# A minibinder against a Brevundimonas retropepsin-like aspartic protease

The starting binder covers two areas of this protease: its N-terminal segment, and a patch where a largely hydrophobic helix meets a proline-containing loop and an acidic loop. All structures and binding effects here are predictions from computer models, not measurements.

Target sequence: MNLRSVSIAAAVVTLIAGAAGSPPSATAQDLPTYLGQYGYVGVPLTKLPTGHETVSVTINGVEGRFVLDSGAGGTVVHSASLDKFSLEVPEGEGVRSSGAGGEITLHRVPVASFQIDDLILDIDEIHALDLSAVVALLSVAAESDIDGVIGQDVLTRFEGVLDARSQTLFLRPSAAAAADPSPIRP

Starting binder, 92 residues: SEFVTNADVRTRGRTVTITIPNGNIFTFIYPENLRDGEVRTVVGTARLADAPDKEIPALFIIEKQGDYLFVTILYRETNGRFRRLSLVLEKD

Backbone model:
């Protein structure tokens, strides 16, 4: 295979996207209205060219961008972003955990405030980890810094529902106040 | 974003190496079974002229249109600035 660079003027191609059929139905408004009745709030996601989804997260009043990863067990701030959020790792704190590539050390980090988009969540602690290998590519894809990962601890605690069609994450903030979630009945 | 019209492009098998006039080198593996009109995202590398000893990740967004390949390259400069580079390749 042989490829060569050409001038943009010589290679102008007008792509006409054909309407190969009707777009999907626009009745998706029913899901936000239905979930709203049960205390869910939708927050917008941004999908990267890699297929990953990101969300705005504000920690201690400073806005950052986190990757949504339902496969991650915990919510983690990238260690290089600790100063950005005015976060400090308490001395002597470290928990060994298993991860991709072997054992890793997680640090517990107190937070004064935690928001996803405009939604204030009752979270006073997250983990810190060196995410350099993960965020290097994702930051390039986002064309901005990636500060961390939202994991299953947040998604489970706040009963997260991902709607990929609308690019929306629904969270139930009041779920964290419940000691015992009701079981789903048939 | 920057449009590049005078890049040196070399291929070896499916490995595509793009050198732009400032000396930056971008490398990706051409995806198998890329269909006409298809957009594919490929992870590759950059080696920047001002940091030639480092290989960093770069993202390639590739659209095939006939004998043309529209390539967008996303990468980060050594000063931390995010960059978008656009070029068109033609199959010989």

Every replacement is in the binder. Each mutant is made from, and compared with, the best design so far, called the incumbent.

## The acidic loop and the binder's tail

L74 rests against target A141 and E143, while D92 meets target N2 and forms a salt bridge with R4. Is predicted binding lower or higher after L74->R and D92->T?

Result: Much higher, and this mutant becomes the incumbent. R74 hydrogen-bonds to the backbone of target A141 and forms a salt bridge with E143, while T92 gives up the bridge to R4. Arginine's fit to the acidic loop probably explains the gain, though neither replacement is tested alone.

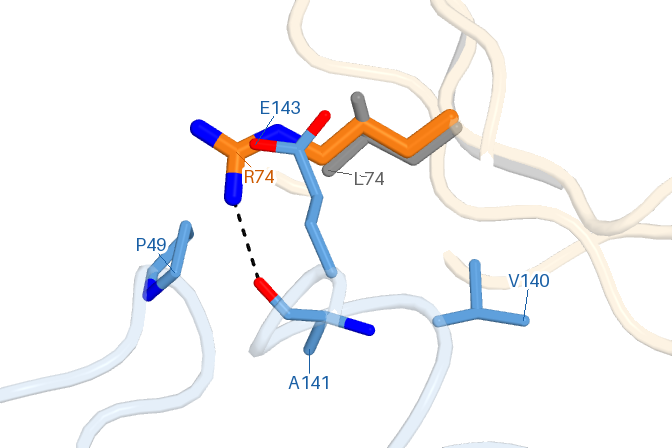
L74->R beside target P49, V140, A141 and E143, with the old side chain gray, the new one orange and target residues blue. Dashes in these pictures mark polar contacts in a single prediction; only those that persist from model to model count as bonds in the text.

R74 holds target A141 and E143, and T92 lies along target N2 and R4. Do R74->H and T92->H weaken the modelled interaction?

Result: Yes, they weaken it. H92 adds contact with target L3, but H74 only grazes V140 and E143. Histidine, shorter and mostly uncharged, seems a poor substitute for arginine here.

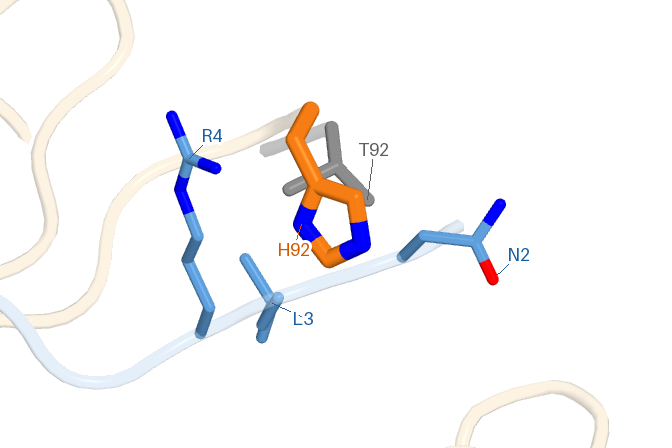
T92->H beside target N2, L3 and R4.

## The helix and the N-terminal segment

P57 sits on target A136 and L137. V88 pairs with the backbone of target V6 and touches V6 and A11. What is the predicted effect of P57->V and V88->H?

Result: Favourable: binding improves, giving a new incumbent. V57 keeps the helix contacts, H88 keeps the backbone bond and A11, and binder L59 regains a contact with target T50. Valine may suit a strand better than proline, but the contacts offer no clear explanation.

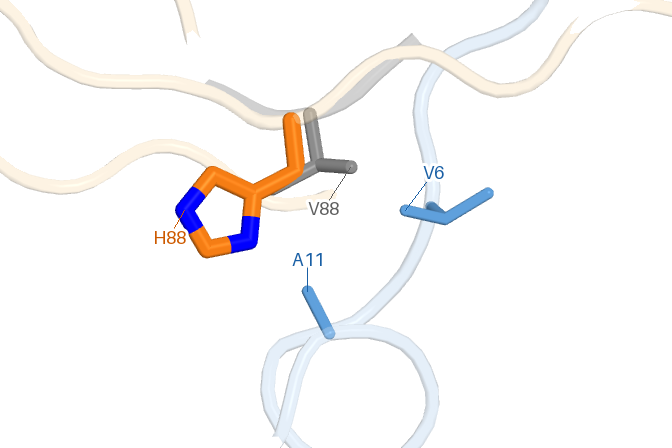
V88->H beside target V6 and A11.

V4 only brushes target S5, as R83 does target E143. Is a mutant with V4->I and R83->K expected to keep, gain or lose binding?

Result: Likely to keep it, so the incumbent stays. I4 remains marginal and K83 has no lasting contact, as might be expected of conservative replacements at the rim.

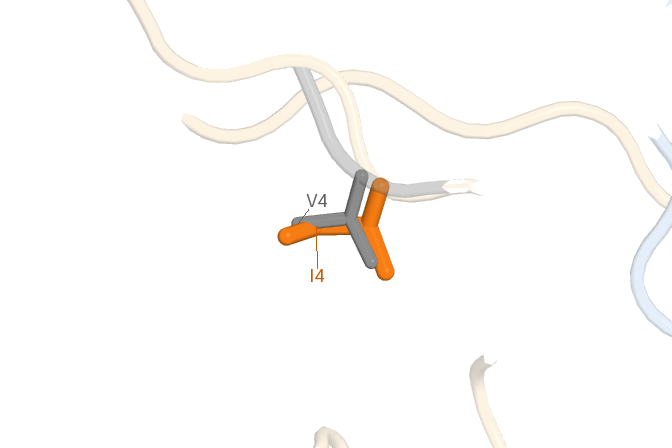
V4->I, with no target residue near enough to draw.

L89 lies against target L3, R4 and S5. E90 touches target V6 and holds R4 by backbone bonding and a salt bridge. Is predicted binding lower or higher after L89->F and E90->M?

Result: Neither; it is essentially the same, and the incumbent stands. The binder shifts, and neither new residue stays in contact. Losing these interactions so cheaply suggests that the target's N-terminal segment contributes little.

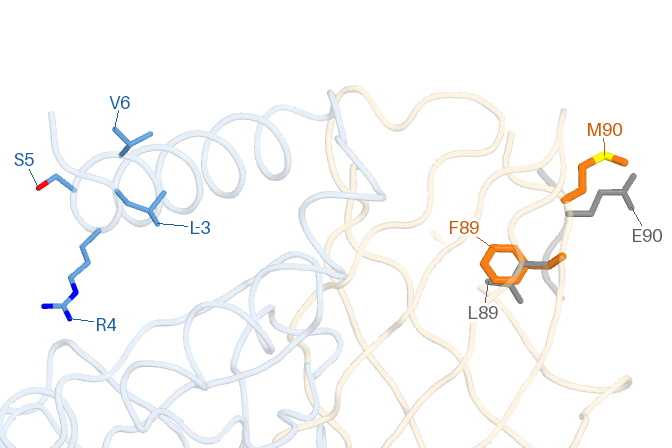
L89->F and E90->M beside target L3, R4, S5 and V6.

## Contacts across both areas

L69 touches target L3, R76 forms a salt bridge with target D145, and H88 and E90 run along target V6 and R4. Do L69->I, R76->M, H88->E and E90->K weaken the modelled interaction?

Result: Yes, severely, and no reliable bound structure emerges. Methionine cannot pair with target D145, and K90 would put a positive charge near R4. Either may matter, but the four replacements cannot be separated.

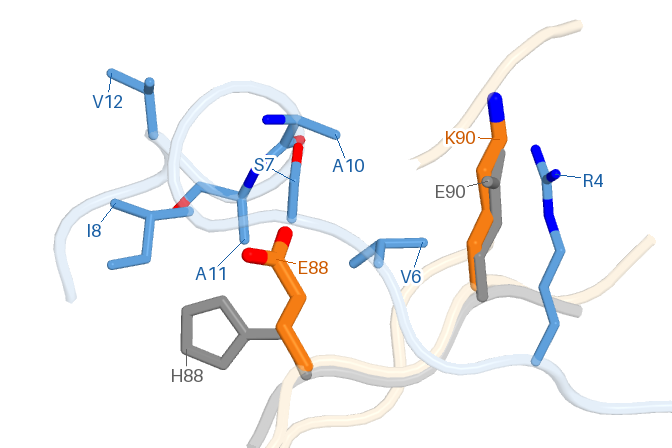
H88->E and E90->K, overlaid on the earlier pose, near target R4, V6, I8 and A11.

F3 touches target I8, while T11 hydrogen-bonds to the backbone of target M1 and touches L3. How do F3->W and T11->V affect predicted binding?

Result: The effect is neutral, and neither is retained. W3 still meets target I8, and V11 rests on M1 and L3. The threonine's hydrogen bond appears dispensable.

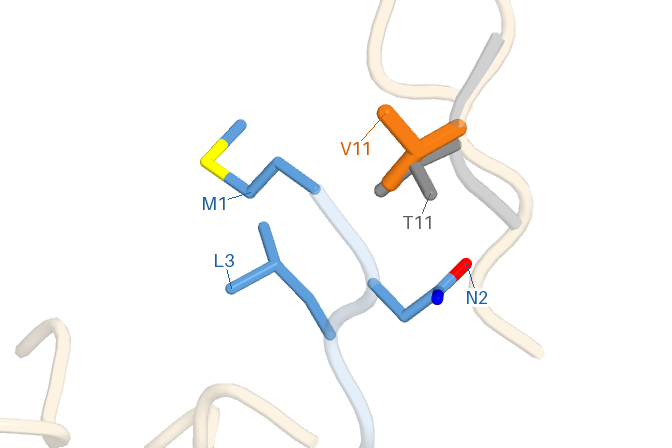
T11->V beside target M1, N2 and L3.

Y30 lies on target M1, and R84 forms a salt bridge with target E143. Should Y30->E and R84->K be expected to keep, gain or lose binding?

Result: Likely to lose binding. K84 preserves the bridge, but E30 scarcely reaches target M1 and L3, and nearby contacts rearrange. Glutamate may suit these nonpolar neighbours poorly, or lysine may be an imperfect stand-in for arginine.

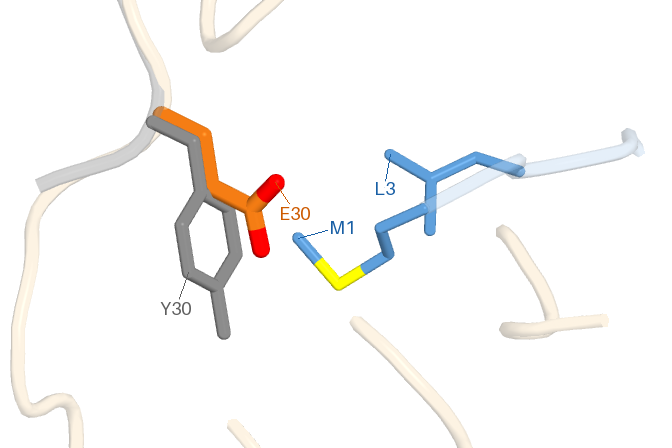
Y30->E beside target M1 and L3.

## The central strands and the helix end

T11 meets target M1 and L3, V57 meets A136 and L137, F70 meets V13, and R74 holds A141 and E143. Is predicted binding lower or higher after T11->I, V57->L, F70->I and R74->D?

Result: Much lower, with no dependable placement of the binder. Aspartate would face the like charge of target E143, a plausible cause among several.

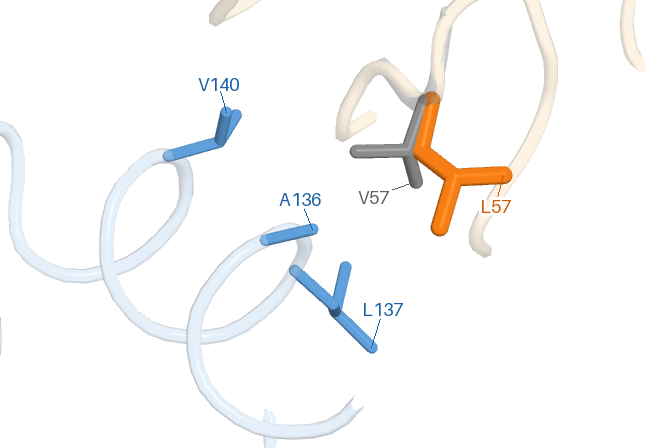
V57->L, overlaid on the earlier pose, near target A136, L137 and V140.

A7 grazes target S5, while T11, F70 and R74 have the partners just described. Do A7->Q, T11->M, F70->V and R74->M weaken the modelled interaction?

Result: Yes, greatly. The binder shifts, Q7 only brushes target V6, and M11 and V70 make no stable contact. M74 still lies against target A141 and E143 but has neither polar bond, suggesting that filling this space is not enough.

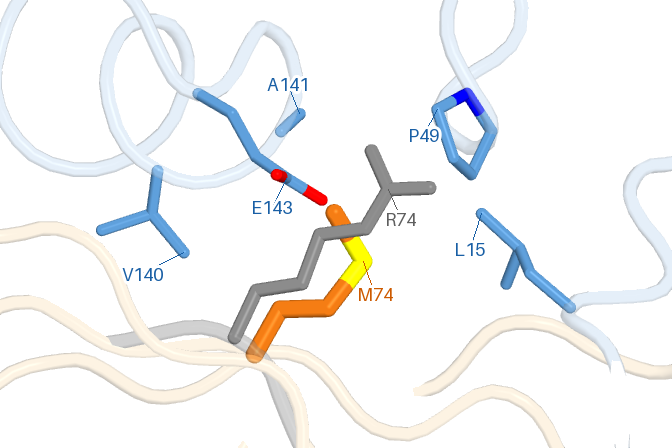
R74->M with target L15, P49, V140, A141 and E143.

T11 and F70 touch the target's N-terminal segment, while R74 and R76 pair with target E143 and D145. What is the predicted effect of T11->G, F70->L, R74->Q and R76->K?

Result: Strongly unfavourable, and the model cannot settle on a complex. Glutamine is polar but cannot form arginine's salt bridge. Shrinking T11 and F70 could also unsettle the binder's sheet.

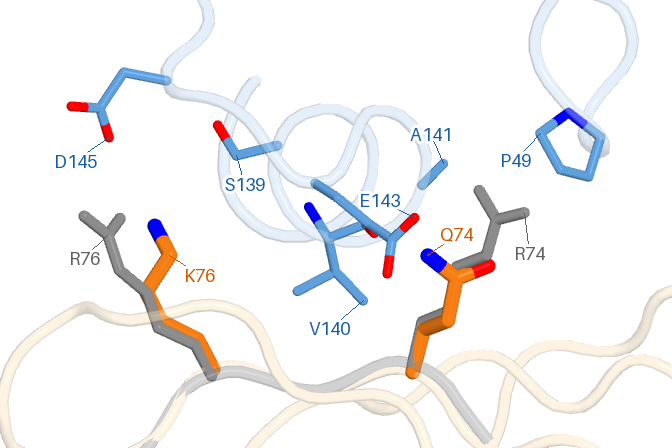
R74->Q and R76->K, overlaid on the earlier pose, near target A141, E143 and D145.

T11 meets target M1 and L3, E63 skims L15, R74 holds A141 and E143, and H88 meets V6 and A11. Is a mutant with T11->V, E63->R, R74->L and H88->V expected to keep, gain or lose binding?

Result: Likely to lose a great deal, with no trustworthy pose. V11 has been tolerated, and L74 and V88 restore starting residues. Undoing earlier gains probably contributes, though R63 may also hurt.

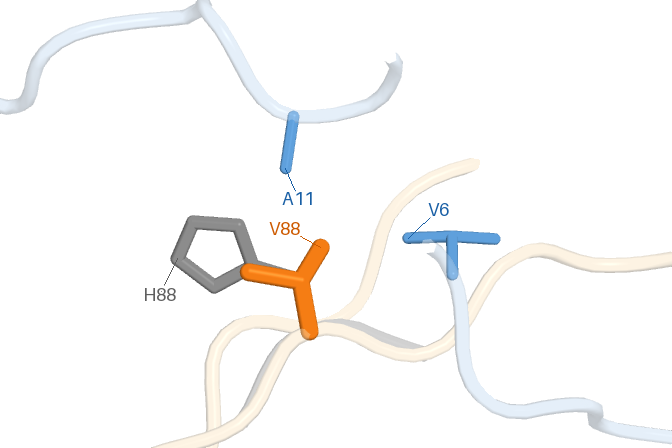
H88->V, overlaid on the earlier pose, near target V6 and A11.

## The proline loop, the helix and the rim

L59 lies among target P49, T50 and A141. T11 bonds to target M1, and R84 and E90 form salt bridges with target E143 and R4. Is predicted binding lower or higher after T11->N, L59->F, R84->S and E90->Q?

Result: Lower. N11 and Q90 hydrogen-bond to target L3 and R4, but S84 hardly reaches E143. F59 adds target L137, while binder T41 loses its hydrogen bond to P49 and I61 loses its contact there. The missing bridge at 84 and crowding by the ring are both plausible causes.

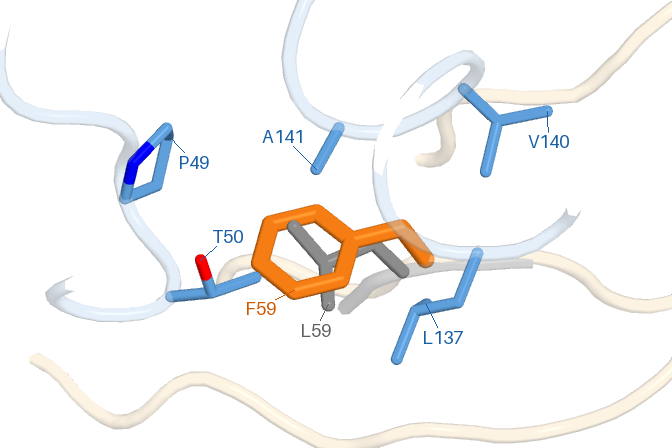
L59->F among target P49, T50, L137, V140 and A141.

Y30 rests on target M1, and K91 just brushes target N2 and L3. Do Y30->M and K91->I weaken the modelled interaction?

Result: No, it is essentially unaffected, and the incumbent remains. M30 keeps target M1 and I91 settles on L3. Neighbouring contacts come and go, again suggesting a loosely held segment.

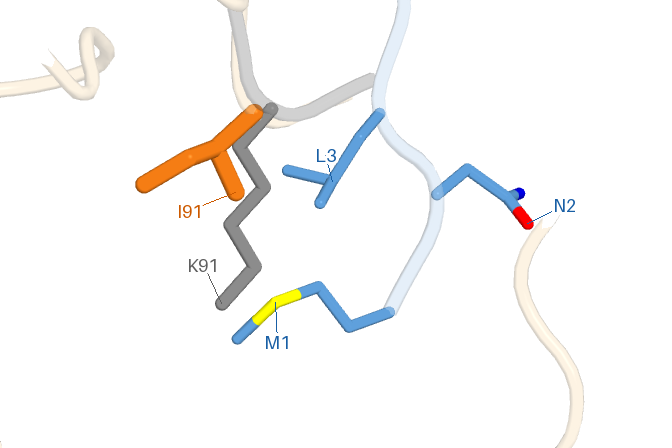
K91->I beside target M1, N2 and L3.

Y30 touches target M1, L59 sits among P49, T50 and A141, Y75 grazes V140, and L89 lies along L3 to S5. How do Y30->E, L59->R, Y75->W and L89->A affect predicted binding?

Result: Very unfavourably; no convincing complex forms. R59 would push a charge into a largely nonpolar site, a likely problem, although the other replacements may share the blame.

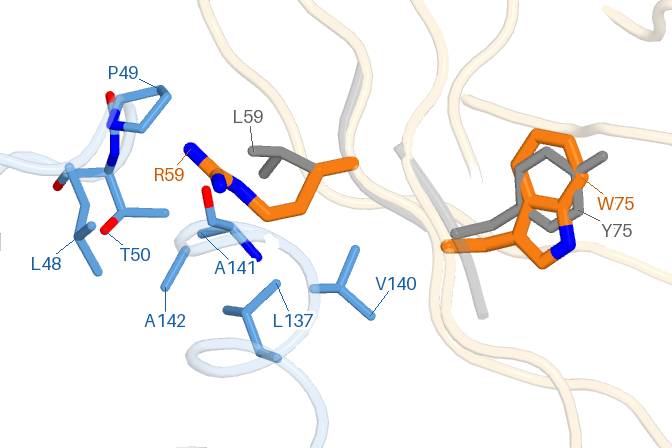
L59->R and Y75->W, overlaid on the earlier pose, near target P49, T50, L137, V140 and A141.

T41 touches target P49 and hydrogen-bonds to its backbone, V43 rests on target L137, T11 meets M1 and L3, and Q65 skims L15. Are T11->V, T41->P, V43->P and Q65->E expected to keep, gain or lose binding?

Result: Likely to gain binding, and this mutant becomes the incumbent. P41 lies against target P49 and T50, P43 keeps L137, and binder L59 now reaches L137 too. V11 and E65 have no persistent contact. The prolines may fit the nonpolar patch more snugly, though their contribution is not isolated.

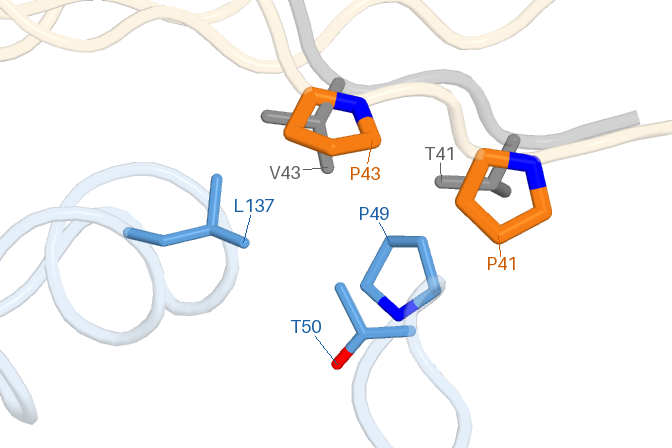
T41->P and V43->P beside target P49, T50 and L137.

## The resulting interface

This incumbent is the best design overall, confidently modelled and predicted to bind far better than the start. It carries T11->V, T41->P, V43->P, P57->V, Q65->E, L74->R, V88->H and D92->T.

Final binder: SEFVTNADVRVRGRTVTITIPNGNIFTFIYPENLRDGEVRPVPGTARLADAPDKEIVALFIIEKEGDYLFVTIRYRETNGRFRRLSLHLEKT

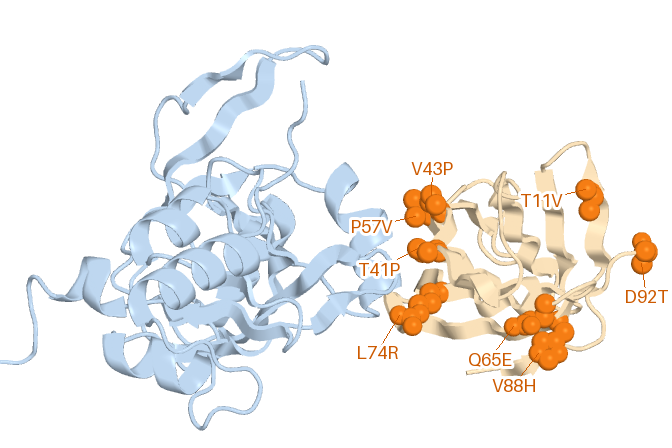
The whole final complex, with the target pale blue, the binder pale orange and side chains that differ from the start as orange spheres.

The predictions favour nonpolar cover for the target's helix and proline loop. Binder P41, L59 and I61 surround target P49, while P43, V57 and L59 meet L137, and F82 spans target S139, V140, E143 and S144. Beside this patch they favour arginines: binder R74 for target E143 and the A141 backbone, R84 for E143, and R76 for D145. The target's N-terminal segment has no steady part in the final interface, and adding contacts there brings no evident gain.

Every mutant that replaces one of these arginines, even with lysine, or puts phenylalanine or arginine at 59, is predicted to bind worse. All carry other replacements too, so the individual causes are inferred. On that evidence, the predictions favour keeping the three arginines, especially R74, and avoiding extra bulk or charge at 59.